# Antibody Fv design against Small archaeal modifier protein 1

Target, Small archaeal modifier protein 1: MNWKLFADLAELAGDKHVSVDVEDGATVEDALEALLADRPALEDRVLEDGELRSQINILRNGTNVLTQEEGLETDLEAGDELALFPPVSGG

Starting Fv, numbered sequentially along each chain: VH: QVQLVQSGAEVKKPGASVKVSCKASGYTFTSNLFHWVRQAPGQGLEWMGRIDLLVDIPKYAPRLQDRVTMTRDTSTSTVYMELSSLRSEDTAVYYCARDAPRTGIYYWGQGTTVTVSS VL: DVVMTQSPLSLPVTLGQPASISCKSSQSLLYLKGTNLLHWFQQRPGQSPRRLIYKASNRDSGVPDRFSGSGSGTDFTLKISRVEAEDVGVYYCMQHLSSTYTFGQGTRLEIK

Modelled complex:
């Protein structure tokens, strides 16, 4: 499963592109957990108190999973590409 | 076999600084995340902070952030913890620890005794 | 910060009897929607800590099956089904939600 990271997320991860392994039948949540476990410096930017920050956007093949699909419970398929966008800072 | 070997015991006076090292050896597949945890005599474990060998962005416990500095040397797989403005209550065993892949803190060093006495 | 509260702090147990240690957090340790970021460590006298359980209920390799972890959210339990002499030591829960790590106070298990 491939993540593309934007803005300061790429710097925190040390790479714009991070591949994570997930099992068959994985969800977006499974891929996000794997990403944060492999690149823990991302955690504070992406989560607050263990929950996704409200301004974070996640795309699956260009479609926003949070607004147009099943959110973190969206099922993944082989060959899916995921993208993670940081919150717009309000201070 | 993953091993964490720490530097030897230290005796310091109040107001001094101490720098403890932790050298990692053995085979590891994924995690570069190291932690420092201390234990005062007869007391519980206190997490001090963490550092990632891959991305040089340490995170410190809020109570210690003004006095602790963690650094790394990726060429020798060594992490360092420096604690400044030492007080007698900083007398403790200082452990380095390392994550197992995706499961959190798992590997521990042997501990380094730091004694702060006037 | 998240506060971790263990009970009891001192746990005298007869050999062969069960033991149960409680760990409560000041806020939920559910990470996203399925993972509890709560781990259990054992520290035998004079030794470095040793992890027993990760993510609330997963026993590490080499840990005897008499150890089990359970719970979710804010309330967690470590159980030892039949205490053995080698189980003497201090047991700590630890959380790492939001990248800030905290340990409980420790529970000292002793043979009475």
């Amino acid at each position: 499963m491939n993540w593309k990271l934007f803005a300061d997320l790429a710097e925190l991860a040390g790479d714009k592109h991070v591949s994570v392994d997930v099992e068959d039948g994985a969800t977006v949540e499974d891929a996000l957990e794997a990403l944060l476990a492999d690149r823990p410096a991302l955690e504070d930017r992406v989560l607050e108190d263990g929950e996704l920050r409200s301004q974070i956007n996640i795309l699956r093949n260009g479609t926003n999973v949070l607004t147009q699909e099943e959110g973190l419970e969206t099922d993944l398929e082989a060959g899916d590409e995921l993208a993670l966008f940081p919150p717009v800072s309000g201070g | 076999q993953v091993q964490l070997v720490q530097s030897g015991a230290e005796v310091k006076k109040p107001g001094a600084s101490v720098k403890v090292s932790c050298k990692a050896s053995g085979y590891t597949f994924t995690s570069n995340l190291f932690h420092w945890v201390r234990q005062a005599p007869g007391q519980g474990l206190e997490w001090m902070g963490r550092i990632d060998l891959l991305v040089d962005i340490p995170k410190y416990a809020p109570r210690l952030q003004d006095r602790v500095t963690m650094t790394r040397d990726t060429s020798t797989s060594t992490v360092y913890m420096e604690l400044s403005s030492l007080r007698s209550e900083d007398t403790a065993v200082y452990y380095c620890a390392r994550d197992a892949p995706r499961t959190g803190i798992y590997y521990w060093g042997q501990g380094t005794t730091v004694t702060v006495s006037s | 910060d998240v506060v971790m509260t263990q009970s009891p702090l001192s746990l005298p147990v007869t050999l062969g009897q069960p033991a149960s240690i409680s760990c409560k957090s000041s806020q939920s340790l559910l990470y996203l929607k399925g993972t509890n970021l709560l781990h259990w460590f054992q520290q035998r006298p004079g030794q470095s800590p040793r992890r027993l359980i990760y993510k609330a209920s997963n026993r590490d390799s080499g840990v005897p099956d008499r150890f089990s972890g359970s719970g979710s959210g804010t309330d967690f339990t470590l159980k030892i089904s039949r205490v053995e002499a080698e189980d003497v030591g201090v047991y700590y829960c630890m959380q790492h939600l939001s990248s800030t790590y905290t340990f409980g106070q420790g529970t000292r298990l002793e043979i009475k």

All structures and outcomes here are a model's predictions, plausible but untested by experiment.

1. L:L32D/L:K33R, in CDR-L1, is predicted to weaken binding greatly (H: and L: mark the heavy and light chains; target residues have no prefix). L:L32 lies against E29, L32, E33 and L47 and shares a backbone hydrogen bond with G50, while L:K33 touches E29 and bonds to it through its own backbone. The variant cannot be placed reliably. An aspartate among glutamates is a likely cause, though the edits are not separated.

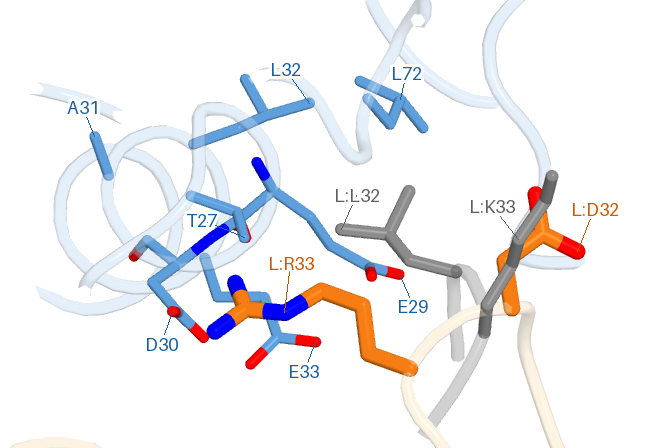
L:L32D/L:K33R overlaid on the earlier pose near E29, L32 and E33, with old side chains gray, new ones orange and target residues blue. These views use one predicted model apiece and draw its polar contacts as dashes; a bond that most other predictions lack is treated as absent in the text.

2. With H:K59Q/L:L97Y, predicted affinity falls sharply. H:K59 in CDR-H2 forms a salt bridge with D44, and L:L97 in CDR-L3 rests on the loop residues D49 and G50. Glutamine lacks the charge for that bridge, and tyrosine may crowd the loop. No dependable pose emerges, and either edit could be responsible.

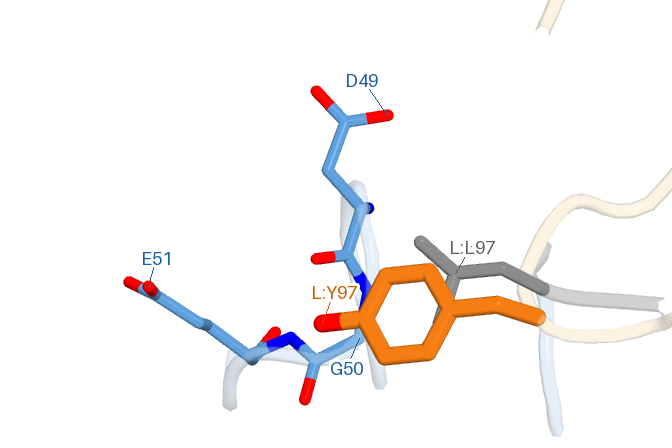
L:L97Y overlaid on the earlier pose beside D49, G50 and E51.

3. H:L54E, in CDR-H2, is far inferior by the score. The leucine lies against R39. Glutamate might seem a natural partner for arginine, but the model finds no convincing complex, which suggests that this contact depends on nonpolar packing. The starting design remains the running best.

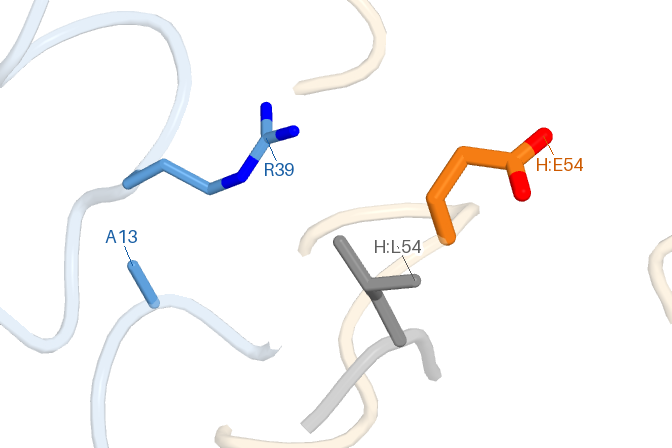
H:L54E with target residues A13 and R39.

4. H:N32P, in CDR-H1, is predicted to strengthen binding and becomes the running best. The asparagine has no consistent target contact, whereas proline meets P40 at the start of a target helix, which H:L33 also touches. The compact, rigid ring probably extends this nonpolar patch, outweighing the loss of contact between H:V55 and L12.

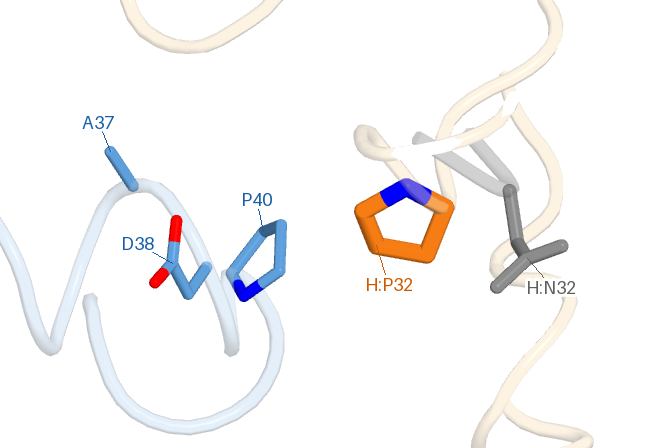
H:N32P beside A37, D38 and P40.

5. L:L32N/L:L97N is predicted to be strongly deleterious. One leucine sits among E29, L32, E33 and L47, and the other is the CDR-L3 residue by D49. With asparagines in their place, the pose is uncertain. As in steps 1 and 2, lost hydrophobic packing may matter, but neither position is tested alone.

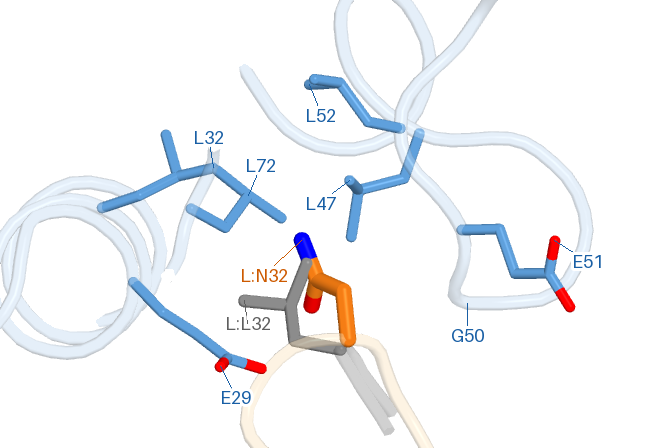
L:L32N overlaid on the earlier pose near E29, L32, L47 and G50.

6. Predicted affinity falls steeply with H:R102Y/L:S98T. In the running best, H:R102 of CDR-H3 lies across A34 and A37, forms a salt bridge with D38 and hydrogen-bonds to the D21 backbone. Tyrosine keeps the packing and the hydrogen bond but loses the bridge. In CDR-L3, L:S98 only grazes E43, D44 and D49, and threonine makes no lasting contact; neighbouring L:S99 also loses a hydrogen bond to E43.

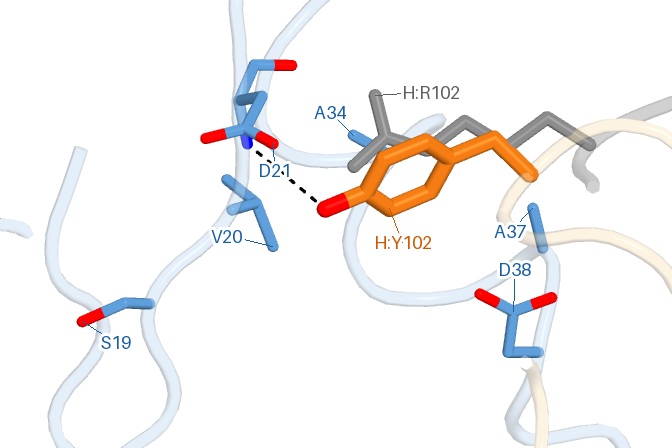
H:R102Y with D21, A34, A37 and D38.

7. H:R102Y alone is also far inferior by the score, so this edit needs no partner to cause a large drop. This time there is no reliable pose. Arginine seems suited to this helix because its aliphatic stem covers the alanines while its charged tip reaches D38, a combination tyrosine cannot supply.

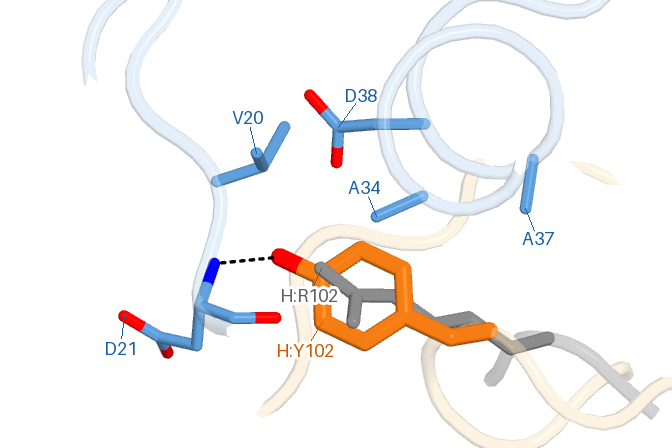
H:R102Y near V20, D21, A34, A37 and D38.

8. L:S99F, in CDR-L3, is predicted to weaken binding and is dropped. The serine hydrogen-bonds to E43, while phenylalanine merely leans against it. A small hydroxyl group appears to suit this acidic spot better than an aromatic ring.

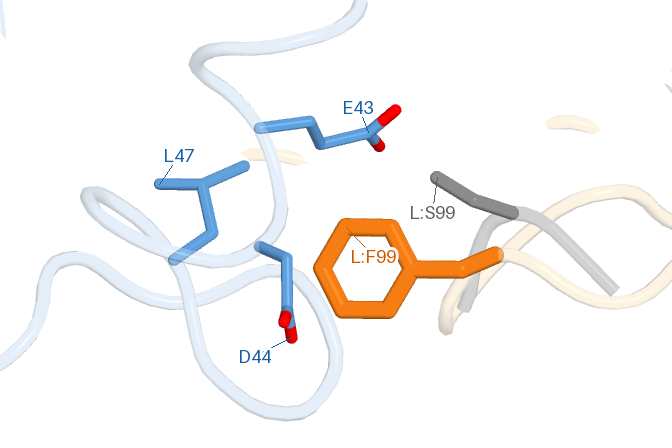
L:S99F beside E43, D44 and L47.

9. With L:N36S/L:S98T, predicted affinity rises, and both edits join H:N32P in the running best. Neither L:N36 nor its replacement in CDR-L1 holds a target contact, and L:S98T gives up only glancing ones. Elsewhere, L:Y31 gains a hydrogen bond to E43 and contact with G50, and L:K33 reaches D30. In exchange, L:Y31 leaves E33, L:T35 loses its hydrogen bond to E33, and L:L32 loses its backbone bond to G50. The benefit may come from CDR-L1 settling differently, and cannot be assigned to either edit.

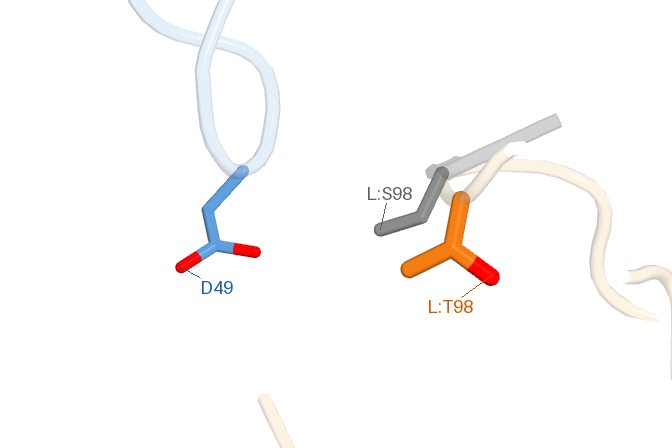
L:S98T with target residue D49.

10. On the new running best, H:R102Y is again predicted to be strongly deleterious. Tyrosine touches only A37, giving up the arginine's links to D21, A34 and D38. The light chain also loses the L:Y31 bond to E43 and the L:K33 packing against D30, so the disturbance seems to spread across the interface.

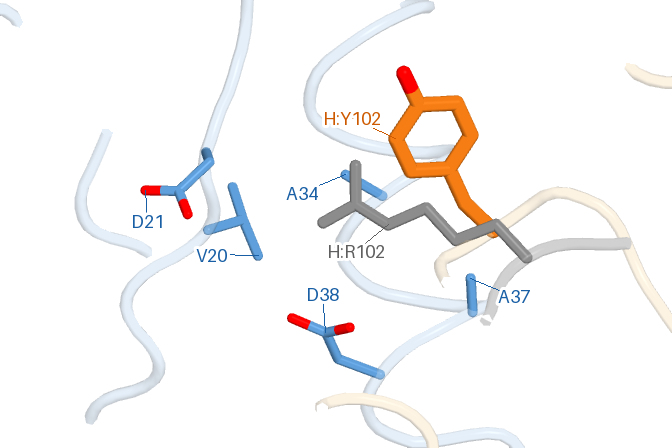
H:R102Y shown with V20, D21, A34, A37 and D38.

11. H:D52E, in CDR-H2, is predicted to weaken binding greatly. The aspartate just brushes P40 and A41, while the longer glutamate presses on P40 and hydrogen-bonds to the A41 backbone. These added contacts do not explain the result. L:Y31 loses its bond to E43, so the extra length may nudge the Fv out of position.

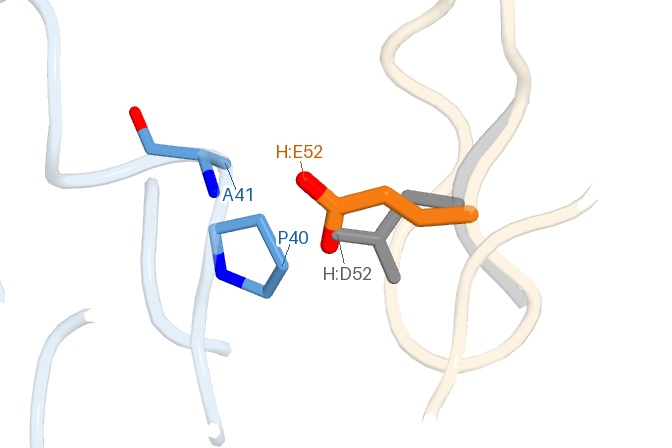
H:D52E beside P40 and A41.

12. H:R102Y/L:T100P is far inferior to the running best by the score. Tyrosine covers A34 and A37 but bonds to neither D21 nor D38, and the CDR-L3 position has no stable contact before or after. CDR-L1 recovers older contacts with E33 and G50 while losing its hydrogen bond to E43 and its packing and salt bridge with D30. The proline does not compensate for the missing arginine.

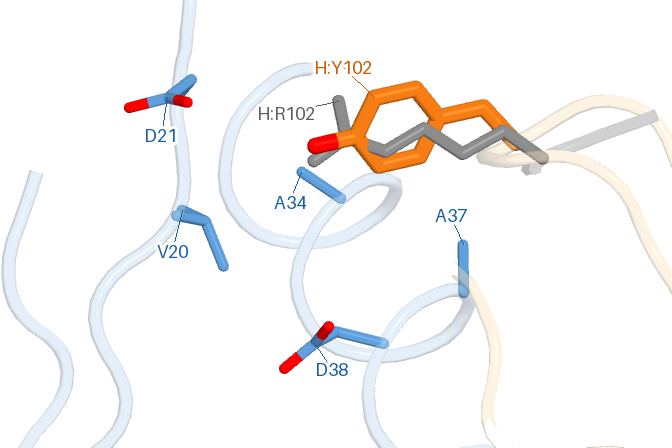
H:R102Y and target residues D21, A34, A37 and D38.

13. Predicted affinity falls sharply with H:P32D. The edit removes the ring that meets P40, and the complex can no longer be modelled with confidence. A carboxylate is probably a poor match for this nonpolar spot, particularly with D38 nearby.

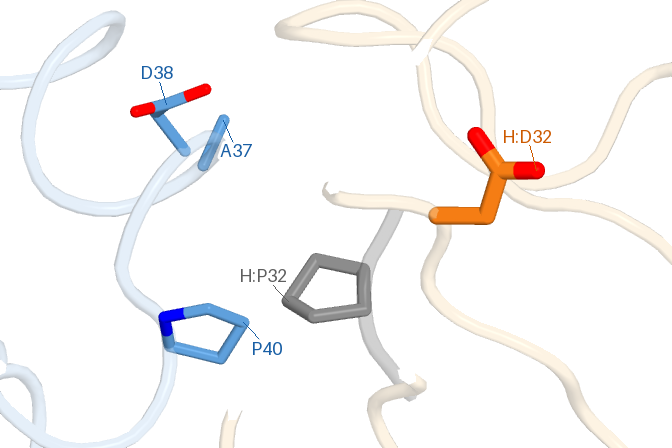
H:P32D near A37, D38 and P40.

14. L:H96D, in CDR-L3, is predicted to be about neutral and is not carried forward. Neither side chain engages the target consistently, and L:Y31 trades its hydrogen bond with E43 for packing against it. The added negative charge is presumably tolerated because it sits away from the target.

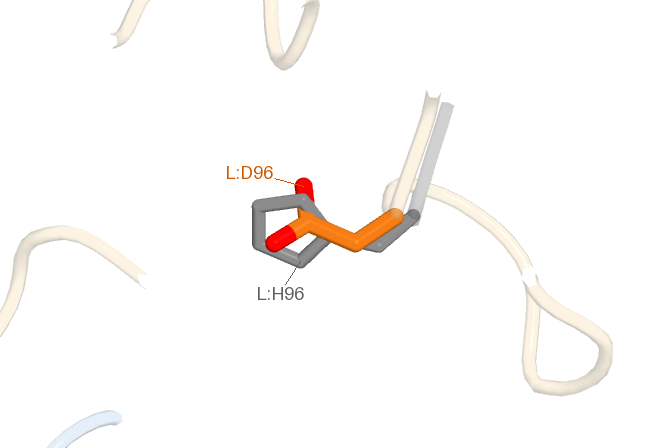
L:H96D, with no target residue near enough to draw.

15. H:P32M is predicted to be strongly deleterious. Methionine fails to hold the proline's contact with P40. CDR-L1 also shifts: L:Y31 returns to E33 from E43 and G50, L:L32 regains its backbone bond to G50, and L:K33 stops packing against D30. Since asparagine, aspartate and methionine all trail proline, ring shape or backbone rigidity seems to matter more than hydrophobicity alone.

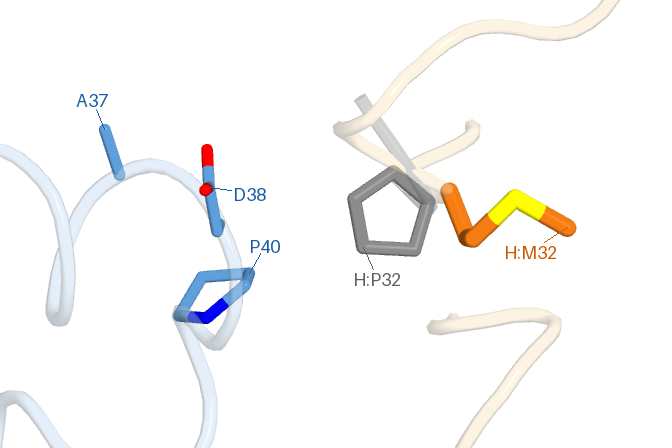
H:P32M beside A37, D38 and P40.

The overall best is the step 9 design, carrying H:N32P/L:N36S/L:S98T. It is far superior to the start by the score, and its interface is predicted with moderate confidence.

Final Fv: VH: QVQLVQSGAEVKKPGASVKVSCKASGYTFTSPLFHWVRQAPGQGLEWMGRIDLLVDIPKYAPRLQDRVTMTRDTSTSTVYMELSSLRSEDTAVYYCARDAPRTGIYYWGQGTTVTVSS VL: DVVMTQSPLSLPVTLGQPASISCKSSQSLLYLKGTSLLHWFQQRPGQSPRRLIYKASNRDSGVPDRFSGSGSGTDFTLKISRVEAEDVGVYYCMQHLTSTYTFGQGTRLEIK

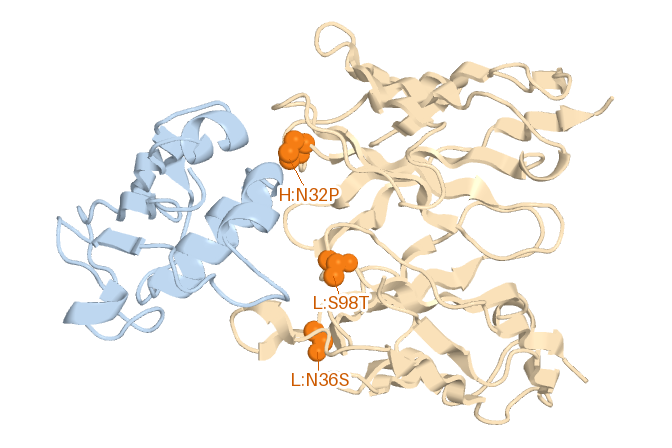
The final complex, with the target pale blue, the binder pale orange and side chains that differ from the start as orange spheres.

The predictions favor a binder that meets this acidic surface with positive charges and hydrogen-bond donors, and covers its small nonpolar patches closely. Single edits give the clearest support for arginine at H:102 spanning D21, A34, A37 and D38, proline at H:32 against P40 alongside H:L33, and leucine at H:54 against R39. They also favor a small polar side chain at L:99, where serine bonds to E43 or, in the final design, D44.

The remaining contacts are not tested individually. H:K59 pairs with D44, L:K33 with D30 and E33, and L:K55 with E33. L:Y31 hydrogen-bonds to E43 and L:Q27 to D49, while L:L32 and L:L97 provide nonpolar packing. L:N36S/L:S98T is favored as a pair, apparently through an indirect effect on CDR-L1.

The predictions argue against acidic residues at the packing positions, aromatic replacements for H:R102 or L:S99, and lengthening H:D52. Extra local contact is no assurance of higher predicted affinity, especially when it costs polar bonds elsewhere.